# A minibinder against a Bacteroidales corrinoid adenosyltransferase

A phenylalanine near the C-terminus was the only aromatic residue at the binding site on this Bacteroidales corrinoid adenosyltransferase. It sat in a helix next to an isoleucine, offering a greasy patch amid mostly polar and charged residues. All structures and binding effects described here were computed, and none was measured at the bench.

Target sequence: MKLNKIYTKTGDCGKTSLSGAVRVDKDDMHIEVCGSLDELNAVLGCLLAQDVPSDGRKVLVQAQNLLFELGALVVSDFAMQKNLTAFAAATLELESSMDIMQNQVEMPGGFILPGGTWPAALSHLARTVCRRAERQLCCLSKEQVVPGEVMAYINRLSDYLFMLSLKINFISGQQENLWQKRC

Starting 72-residue minibinder: DEDEEVDARLLRKALRNIRRKSKEGASAAEIEKLLKKVENMGLHPKQKKVMERAIKHFEDNGGKFDFVPEDE

In silico complex, binder last:
């Protein structure tokens, strides 16, 4: 696709075009969801540029492909539903991976501060963006049907990213920082 | 083979950390627990073989851990 100009002035009033001649606010929930999914995908890209255990790298690449597909589904108001079995299968794979990881990591004895190694911090960042995308998808579901397979996948992915941060820190010998209530 | 290289770097960091803990006086039971956890992390098969050698070295070395992979 080739753009005639880098910018247009039609977006200067905080509105954009979604569908032909109809203009909607830039805070339209479809736009918000797609923006959050794109951001999540970018954070996963940052994470993949770091040393992540190879089984986790496979899960993250699969997540990137599914997030791209989810963006397409959101744009089409879920008119195409050919990929729902892929989301259901990926959710089962996340659950299976987390069952294995439960035996690999020690769950912290309290609330932890996100951080440690750089890739663990990125996994936490991805988790928070994933949780925002989930909330936005919930909001979208008040206007149209969002398939349960999509909701389950996004919810499970955020849990996976939390456990991945623990695994990354453990392999690197990094101790988790427990939250210390001061007053 | 990117997966092998990443897992090799991660294993070297983990083994270095365990060597440090052994030097700092960690008990044989603590070191064994850490070695088992690293072994259980599901690393690339070549790194599993390195872990097998590391564990055997620990067992033969009276519960002290000073193993260094050859390519480090």
């Amino acid at each position: 696709m080739k753009l005639n100009k880098i910018y247009t002035k039609t977006g200067d009033c905080g509105k954009t075009s979604l569908s032909g001649a109809v203009r909607v606010d830039k805070d339209d929930m479809h736009i918000e969801v797609c923006g959050s999914l794109d951001e999540l995908n970018a954070v996963l890209g940052c994470l993949l540029a770091q040393d992540v255990p190879s089984d986790g790298r496979k899960v993250l690449v699969q997540a990137q492909n599914l997030l791209f597909e989810l963006g397409a589904l959101v744009v089409s108001d879920f008119a195409m539903q050919k990929n729902l079995t892929a989301f259901a299968a990926a959710t089962l794979e996340l659950e299976s991976s987390m069952d294995i990881m439960q035996n690999q990591v020690e769950m912290p004895g309290g609330f932890i501060l996100p951080g440690g190694t750089w890739p663990a911090a990125l996994s936490h960042l991805a988790r928070t963006v994933c949780r925002r995308a989930e909330r936005q998808l919930c909001c979208l579901s008040k206007e149209q049907v969002v398939p349960g397979e999509v909701m389950a996948y996004i919810n499970r992915l955020s849990d996976y990213l939390f456990m991945l941060s623990l695994k990354i820190n453990f392999i690197s010998g990094q101790q988790e920082n427990l939250w210390q209530k001061r007053c | 083979d990117e997966d092998e290289e990443v897992d090799a770097r991660l294993l070297r960091k983990a083994l270095r950390n365990i060597r440090r803990k052994s030097k700092e006086g960690a008990s044989a039971a603590e070191i064994e627990k850490l070695l088992k956890k690293v072994e259980n992390m599901g690393l690339h098969p070549k790194q599993k073989k390195v872990m097998e050698r590391a564990i055997k070295h620990f067992e033969d070395n009276g519960g002290k851990f000073d193993f260094v992979p050859e390519d480090e």

In the starting model, the binder's first helix ran along the target's Asp51 to Arg57 stretch and reached Ile171. Its second helix and the following loop met the target's Gln104, Glu106, Lys167, Phe170 and Ile171. A script chose the substitutions, all in the binder, and each mutant was built on and compared with the best design so far.

## D3L and L10Y

D3L with L10Y ranked lower than the starting design. In the first helix, Asp3 had rested against the target's Ser54, and Leu10 against its Asp51, Val52, Pro53 and Ile171. The mutant could not be placed reliably, perhaps because a bulky, polar-tipped tyrosine fitted that largely nonpolar niche poorly.

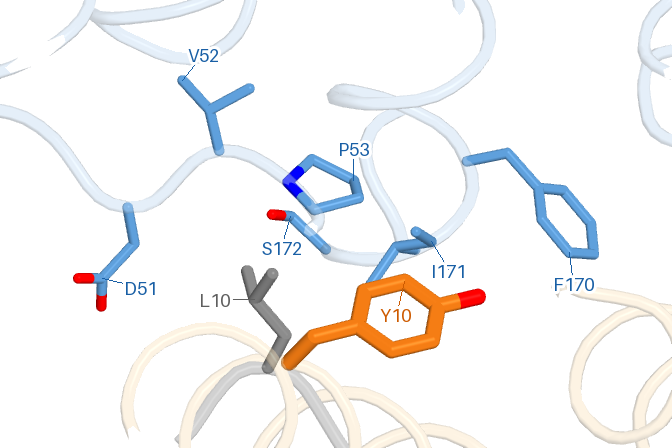
L10Y overlaid on the earlier pose near target Asp51, Val52, Pro53 and Ile171, with the old side chain gray, the new one orange and target residues blue. These views use one predicted model apiece and draw its polar contacts as dashes; a bond that most other predictions lack is treated as absent in the text.

## D3T and A14Y

The calculation disfavored D3T with A14Y. Ala14, also in the first helix, had touched the target's Ile171 with only a methyl group. No dependable binding mode emerged, so crowding by tyrosine and loss of the Asp3 charge both remained possible causes.

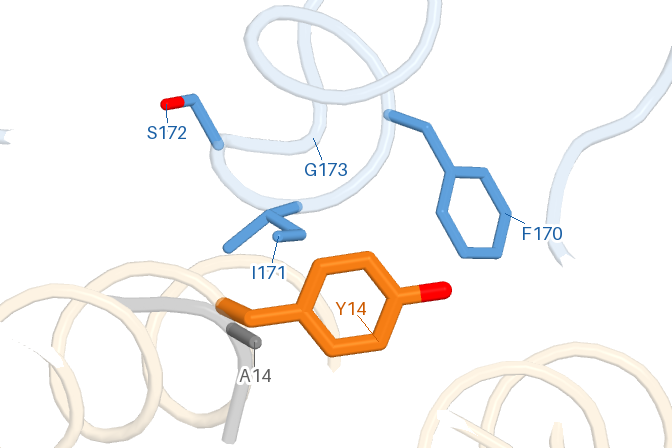
A14Y beside target Phe170, Ile171, Ser172 and Gly173.

## D3L and N17D

D3L with N17D was predicted to be damaging, and its placement was uncertain. Asn17, farther along the first helix, had only grazed the target's Gly173. Every mutant so far had removed Asp3, hinting that an acid was useful near the target's Arg57, though each carried another substitution.

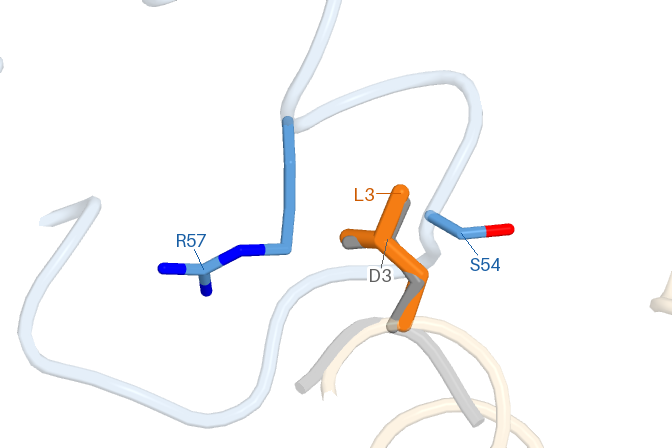
D3L with target Ser54 and Arg57.

## L10F and H44R

By the model, L10F with H44R was less likely to bind. His44, in the loop after the second helix, had brushed the target's Ser54. No convincing complex formed. Phenylalanine kept position 10 hydrophobic, so its size or shape may have been the trouble, or else the new charge at 44.

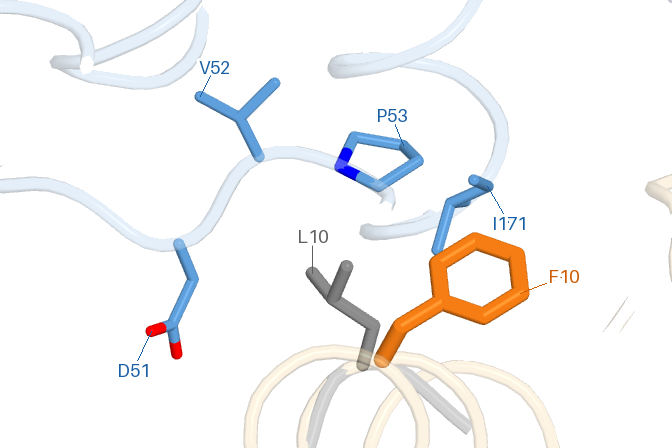
L10F superimposed on the earlier pose, with target Asp51, Val52, Pro53 and Ile171.

## M41L and H44L

M41L with H44L ranked far higher and became the best design so far. In the loop, Leu41 kept methionine's backbone hydrogen bonds to the target's Gln104 and Lys167 and its packing against Lys167, Phe170 and Ile171, giving up only the packing against Gln104. Leu44 settled against the target's Ser54, which histidine had merely skimmed.

Elsewhere, the binder's Asp3 gained a salt bridge to the target's Arg57, while Val6 lost touch with that arginine. Two leucines plausibly seated the loop more snugly, but their contributions could not be separated.

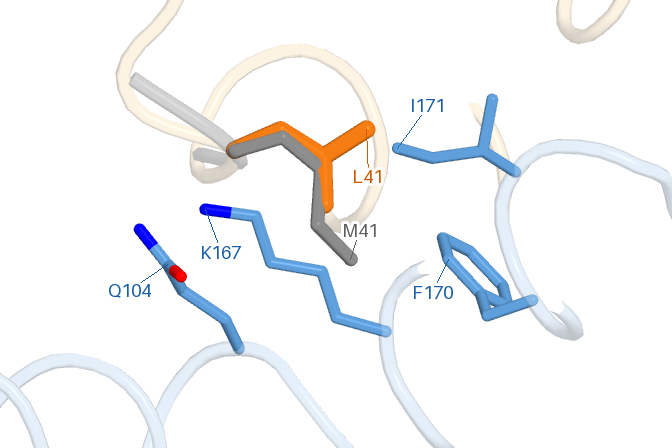
M41L among target Gln104, Lys167, Phe170 and Ile171.

## V6I and K13L

V6I with K13L was predicted to be tolerated, ranking about level, and was not kept. In the first helix, the larger Ile6 reached the target's Arg57 as well as Asp51. Lys13 had leaned on the target's Ser172, whereas Leu13 only skirted Ile171 and Ser172. A gain may have cancelled a loss, or neither may have mattered much.

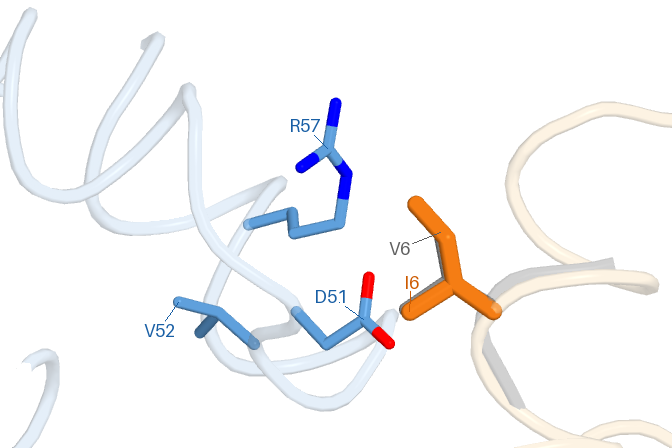
V6I with target Asp51, Val52 and Arg57.

## L10Q and N40E

L10Q with N40E was strongly disfavored by the calculation. Asn40, ending the second helix, had hydrogen-bonded to the main chain of the target's Asn103 and, through its own backbone, to Gln104. The mutant found no trustworthy position. Burying a polar amide in place of Leu10 was probably costly, and the longer, charged Glu40 may have added to that.

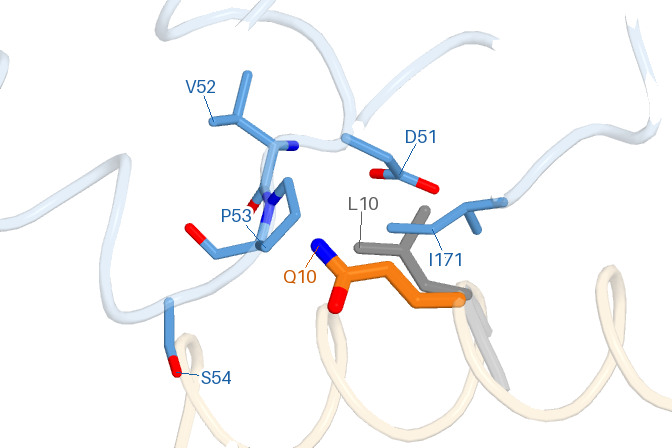
L10Q laid over the earlier pose, near target Asp51 to Ser54 and Ile171.

## V6I and M51A

V6I with M51A was predicted to stabilize the complex, and both were carried forward. Ile6 again spanned the target's Asp51 and Arg57. The binder's position 51, in its third helix, had no lasting target contact with either side chain.

The binder's Asn17 gained a hydrogen bond to the backbone of the target's Ile171, and Leu34 met Phe170, while Asn40 lost its bond to Asn103. Since V6I had brought no net gain alongside K13L, either M51A helped indirectly or K13L had masked a benefit.

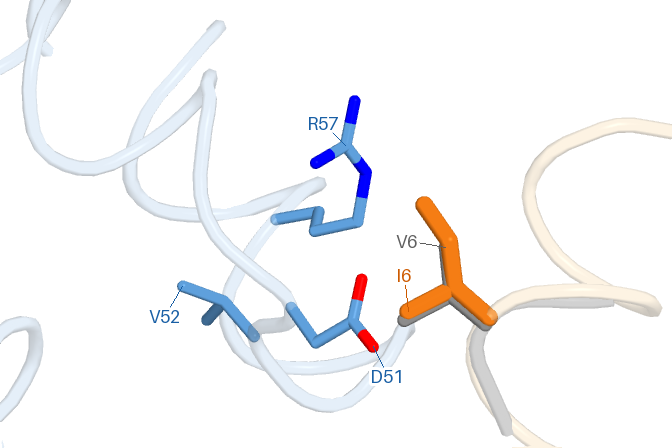
V6I alongside target Asp51, Val52 and Arg57.

## K37R and G42A

K37R with G42A ranked lower. In the second helix, Arg37 kept lysine's salt bridge to the target's Glu106 and contact with Phe170, and added packing against Val105 and Glu106. In the loop, Ala42 lost glycine's faint contacts with the target's Ser54, Asp55 and Gln104.

The binder's Lys13 reached the target's Ile171 and Asn40 re-engaged Asn103, but the first helix lost Asp3's bridge to Arg57, Ile6's contact with Asp51 and Leu10's with Val52. The binder may have shifted, gaining on one side at the other's expense.

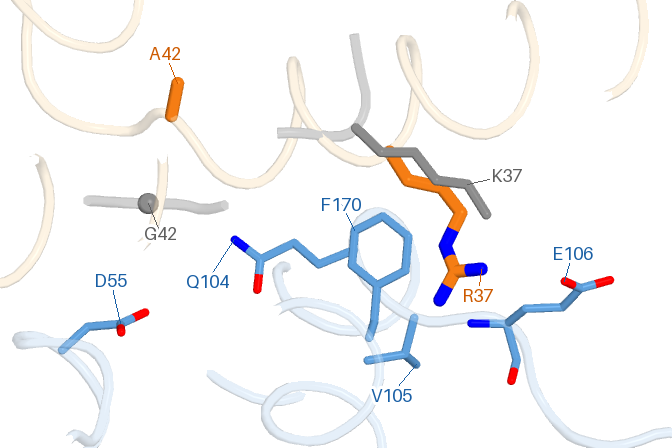
K37R and G42A with target Asp55, Gln104, Val105, Glu106 and Phe170.

## L10I and K13F

The model judged L10I with K13F much less likely to bind and left its placement unresolved. Isoleucine matches leucine in size but branches closer to the backbone, which may have spoiled the fit against the target's Val52, Pro53 and Ile171. A ring replacing Lys13 beside the target's Ser172 could equally have interfered.

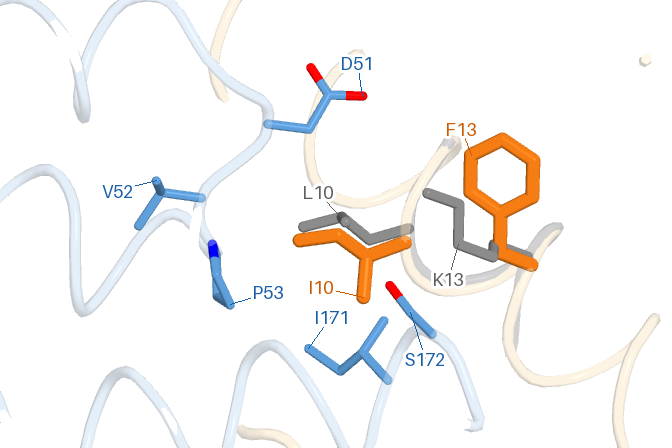
L10I and K13F mapped onto the earlier pose, with target Asp51, Val52, Pro53, Ile171 and Ser172.

## L43F and V50T

L43F with V50T was predicted to be advantageous and became the best design so far. In the loop, Leu43 had made only glancing contact with the target's Pro53, whereas Phe43 lay against Ile171. Position 50, in the third helix, had no persistent target contact before or after. Extra hydrophobic cover for Ile171 was the simpler explanation, although an indirect effect of Thr50 remained possible.

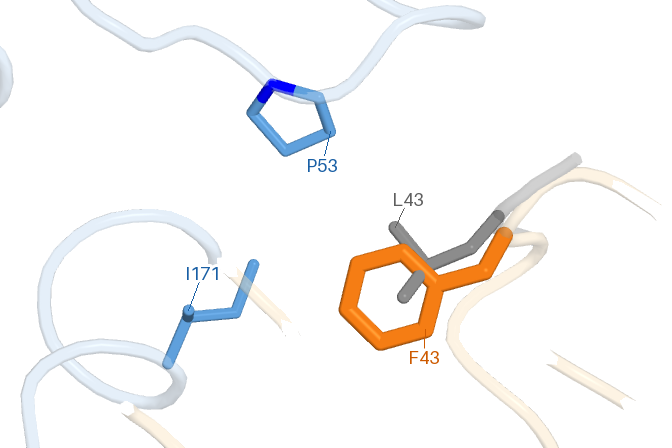
L43F with target Pro53 and Ile171.

## D7S and N40H

D7S with N40H was predicted to be severely damaging, and no reliable complex was obtained. Asp7, in the first helix, had hydrogen-bonded to both the backbone and side chain of the target's Ser54, a job probably beyond a shorter, neutral serine. His40 may also have disturbed the binder's backbone bond to the target's Gln104.

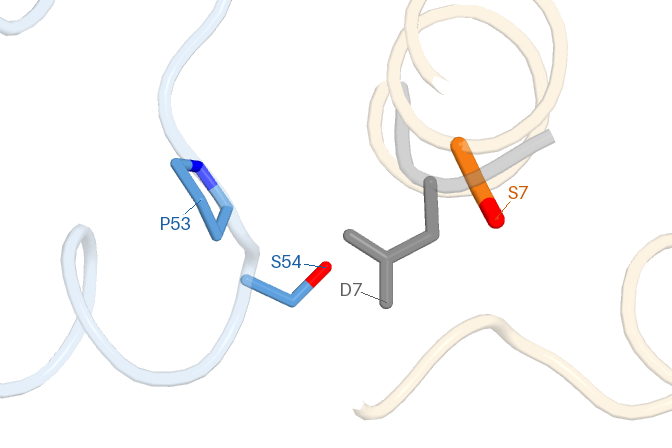
D7S with target Pro53 and Ser54.

## R9W and N40D

R9W with N40D ranked far lower. In the first helix, Arg9's salt bridge to the target's Asp51 gave way to a hydrogen bond and packing from tryptophan, and Glu2 lost its bridge to the target's Arg57. Asp40 kept the backbone bond to the target's Gln104. Lost charge pairing could explain the drop, as could an extra acid near the target's Glu106.

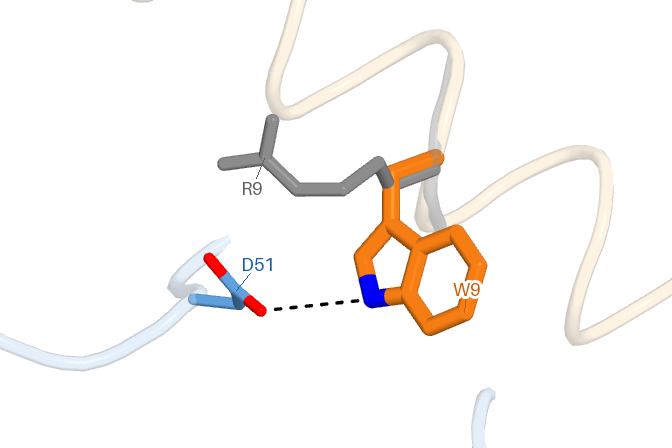
R9W beside target Asp51.

## V38E and L44Q

The calculation heavily disfavored V38E with L44Q. Val38, in the second helix, had sat against the target's Phe170, and Leu44 against its Ser54. The mutant had no well-defined pose. Both substitutions made a nonpolar contact polar, and stripping water from a glutamate beside that ring would likely be expensive.

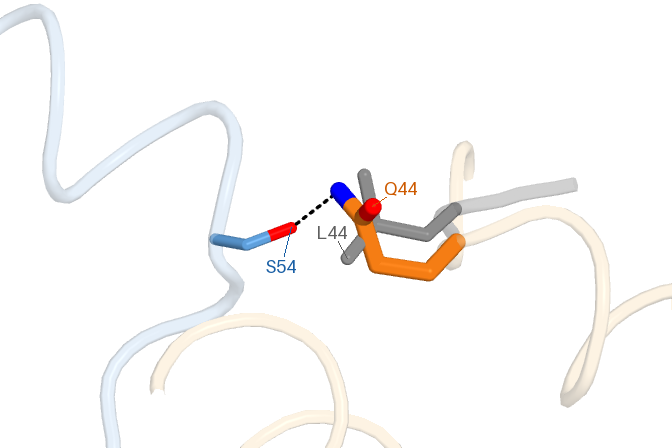
L44Q beside target Ser54.

## L10F and A14V

L10F with A14V was predicted to destabilize the complex greatly, and the binder could not be positioned with confidence. Leu10 and Ala14, a helical turn apart, had both touched the target's Ile171. Enlarging them together may have pushed the helix away.

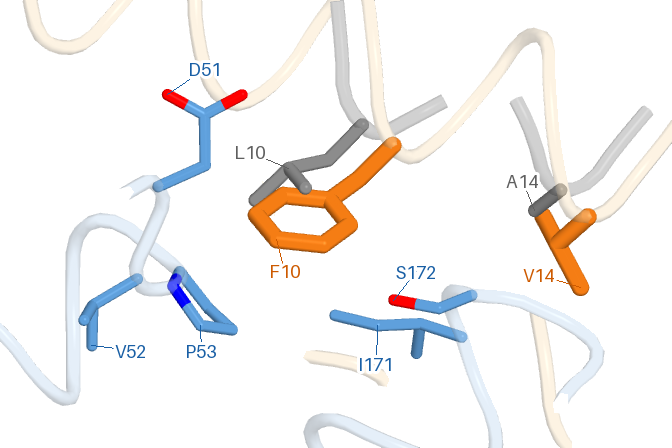
L10F and A14V with target Asp51, Val52, Pro53, Ile171 and Ser172.

## L10K and L44I

L10K with L44I was far less likely to bind, by the model, and yielded no credible arrangement. Lysine might in principle have paired with the target's Asp51, but it put a charge where leucine had covered Val52, Pro53 and Ile171. That seemed a likelier cause than the milder reshaping of Leu44 beside the target's Ser54.

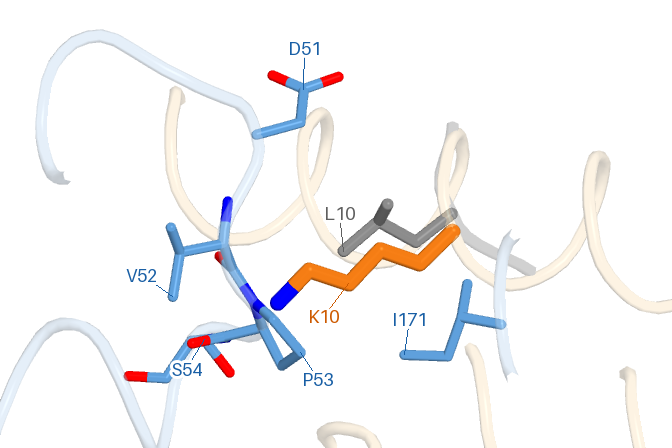
L10K placed on the earlier pose, with target Asp51 to Ser54 and Ile171.

## The final design

The best design overall carried V6I, M41L, L43F, H44L, V50T and M51A. It ranked far higher than the start, with a confidently predicted interface.

Final sequence: DEDEEIDARLLRKALRNIRRKSKEGASAAEIEKLLKKVENLGFLPKQKKTAERAIKHFEDNGGKFDFVPEDE

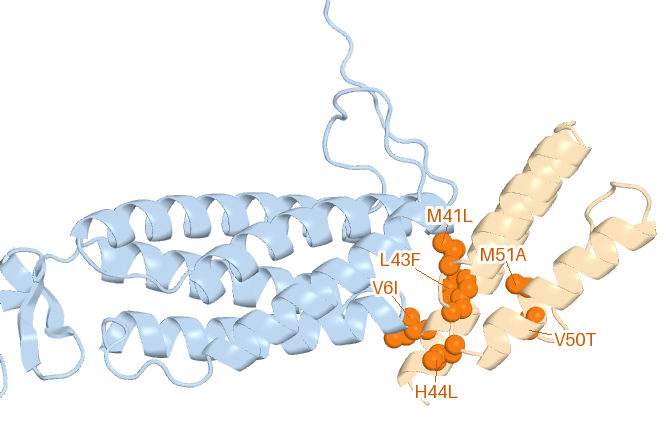
The final complex, with the target pale blue, the binder pale orange and side chains that differ from the start as orange spheres.

## What this target wants

The predictions favored nonpolar cover for the target's Phe170 and Ile171. The binder's Leu34, Val38 and Leu41 met the ring, while Leu10, Ala14, Leu41 and Phe43 surrounded the isoleucine. They also favored leucine at binder position 44 against the target's Ser54, and accommodated Ile6 between Asp51 and Arg57.

Around that core, the favored designs matched the target's charges: Glu2 and Asp3 to its Arg57, Arg9 to its Asp51, and Lys37 to its Glu106. The binder's Asp7 hydrogen-bonded to the target's Ser54, Asn17 to the backbone of Ile171 and Ser172, and the backbone of Asn40 and Leu41 to Gln104, with Leu41 also bonding to Lys167.

In the binder, the calculations argued against replacing Leu10, Asp3 or Asn40, enlarging Ala14, shortening Asp7, removing the Arg9 charge, or making positions 38 and 44 polar. Because substitutions always came in pairs, the warnings were firmest where different pairings agreed, above all at Leu10.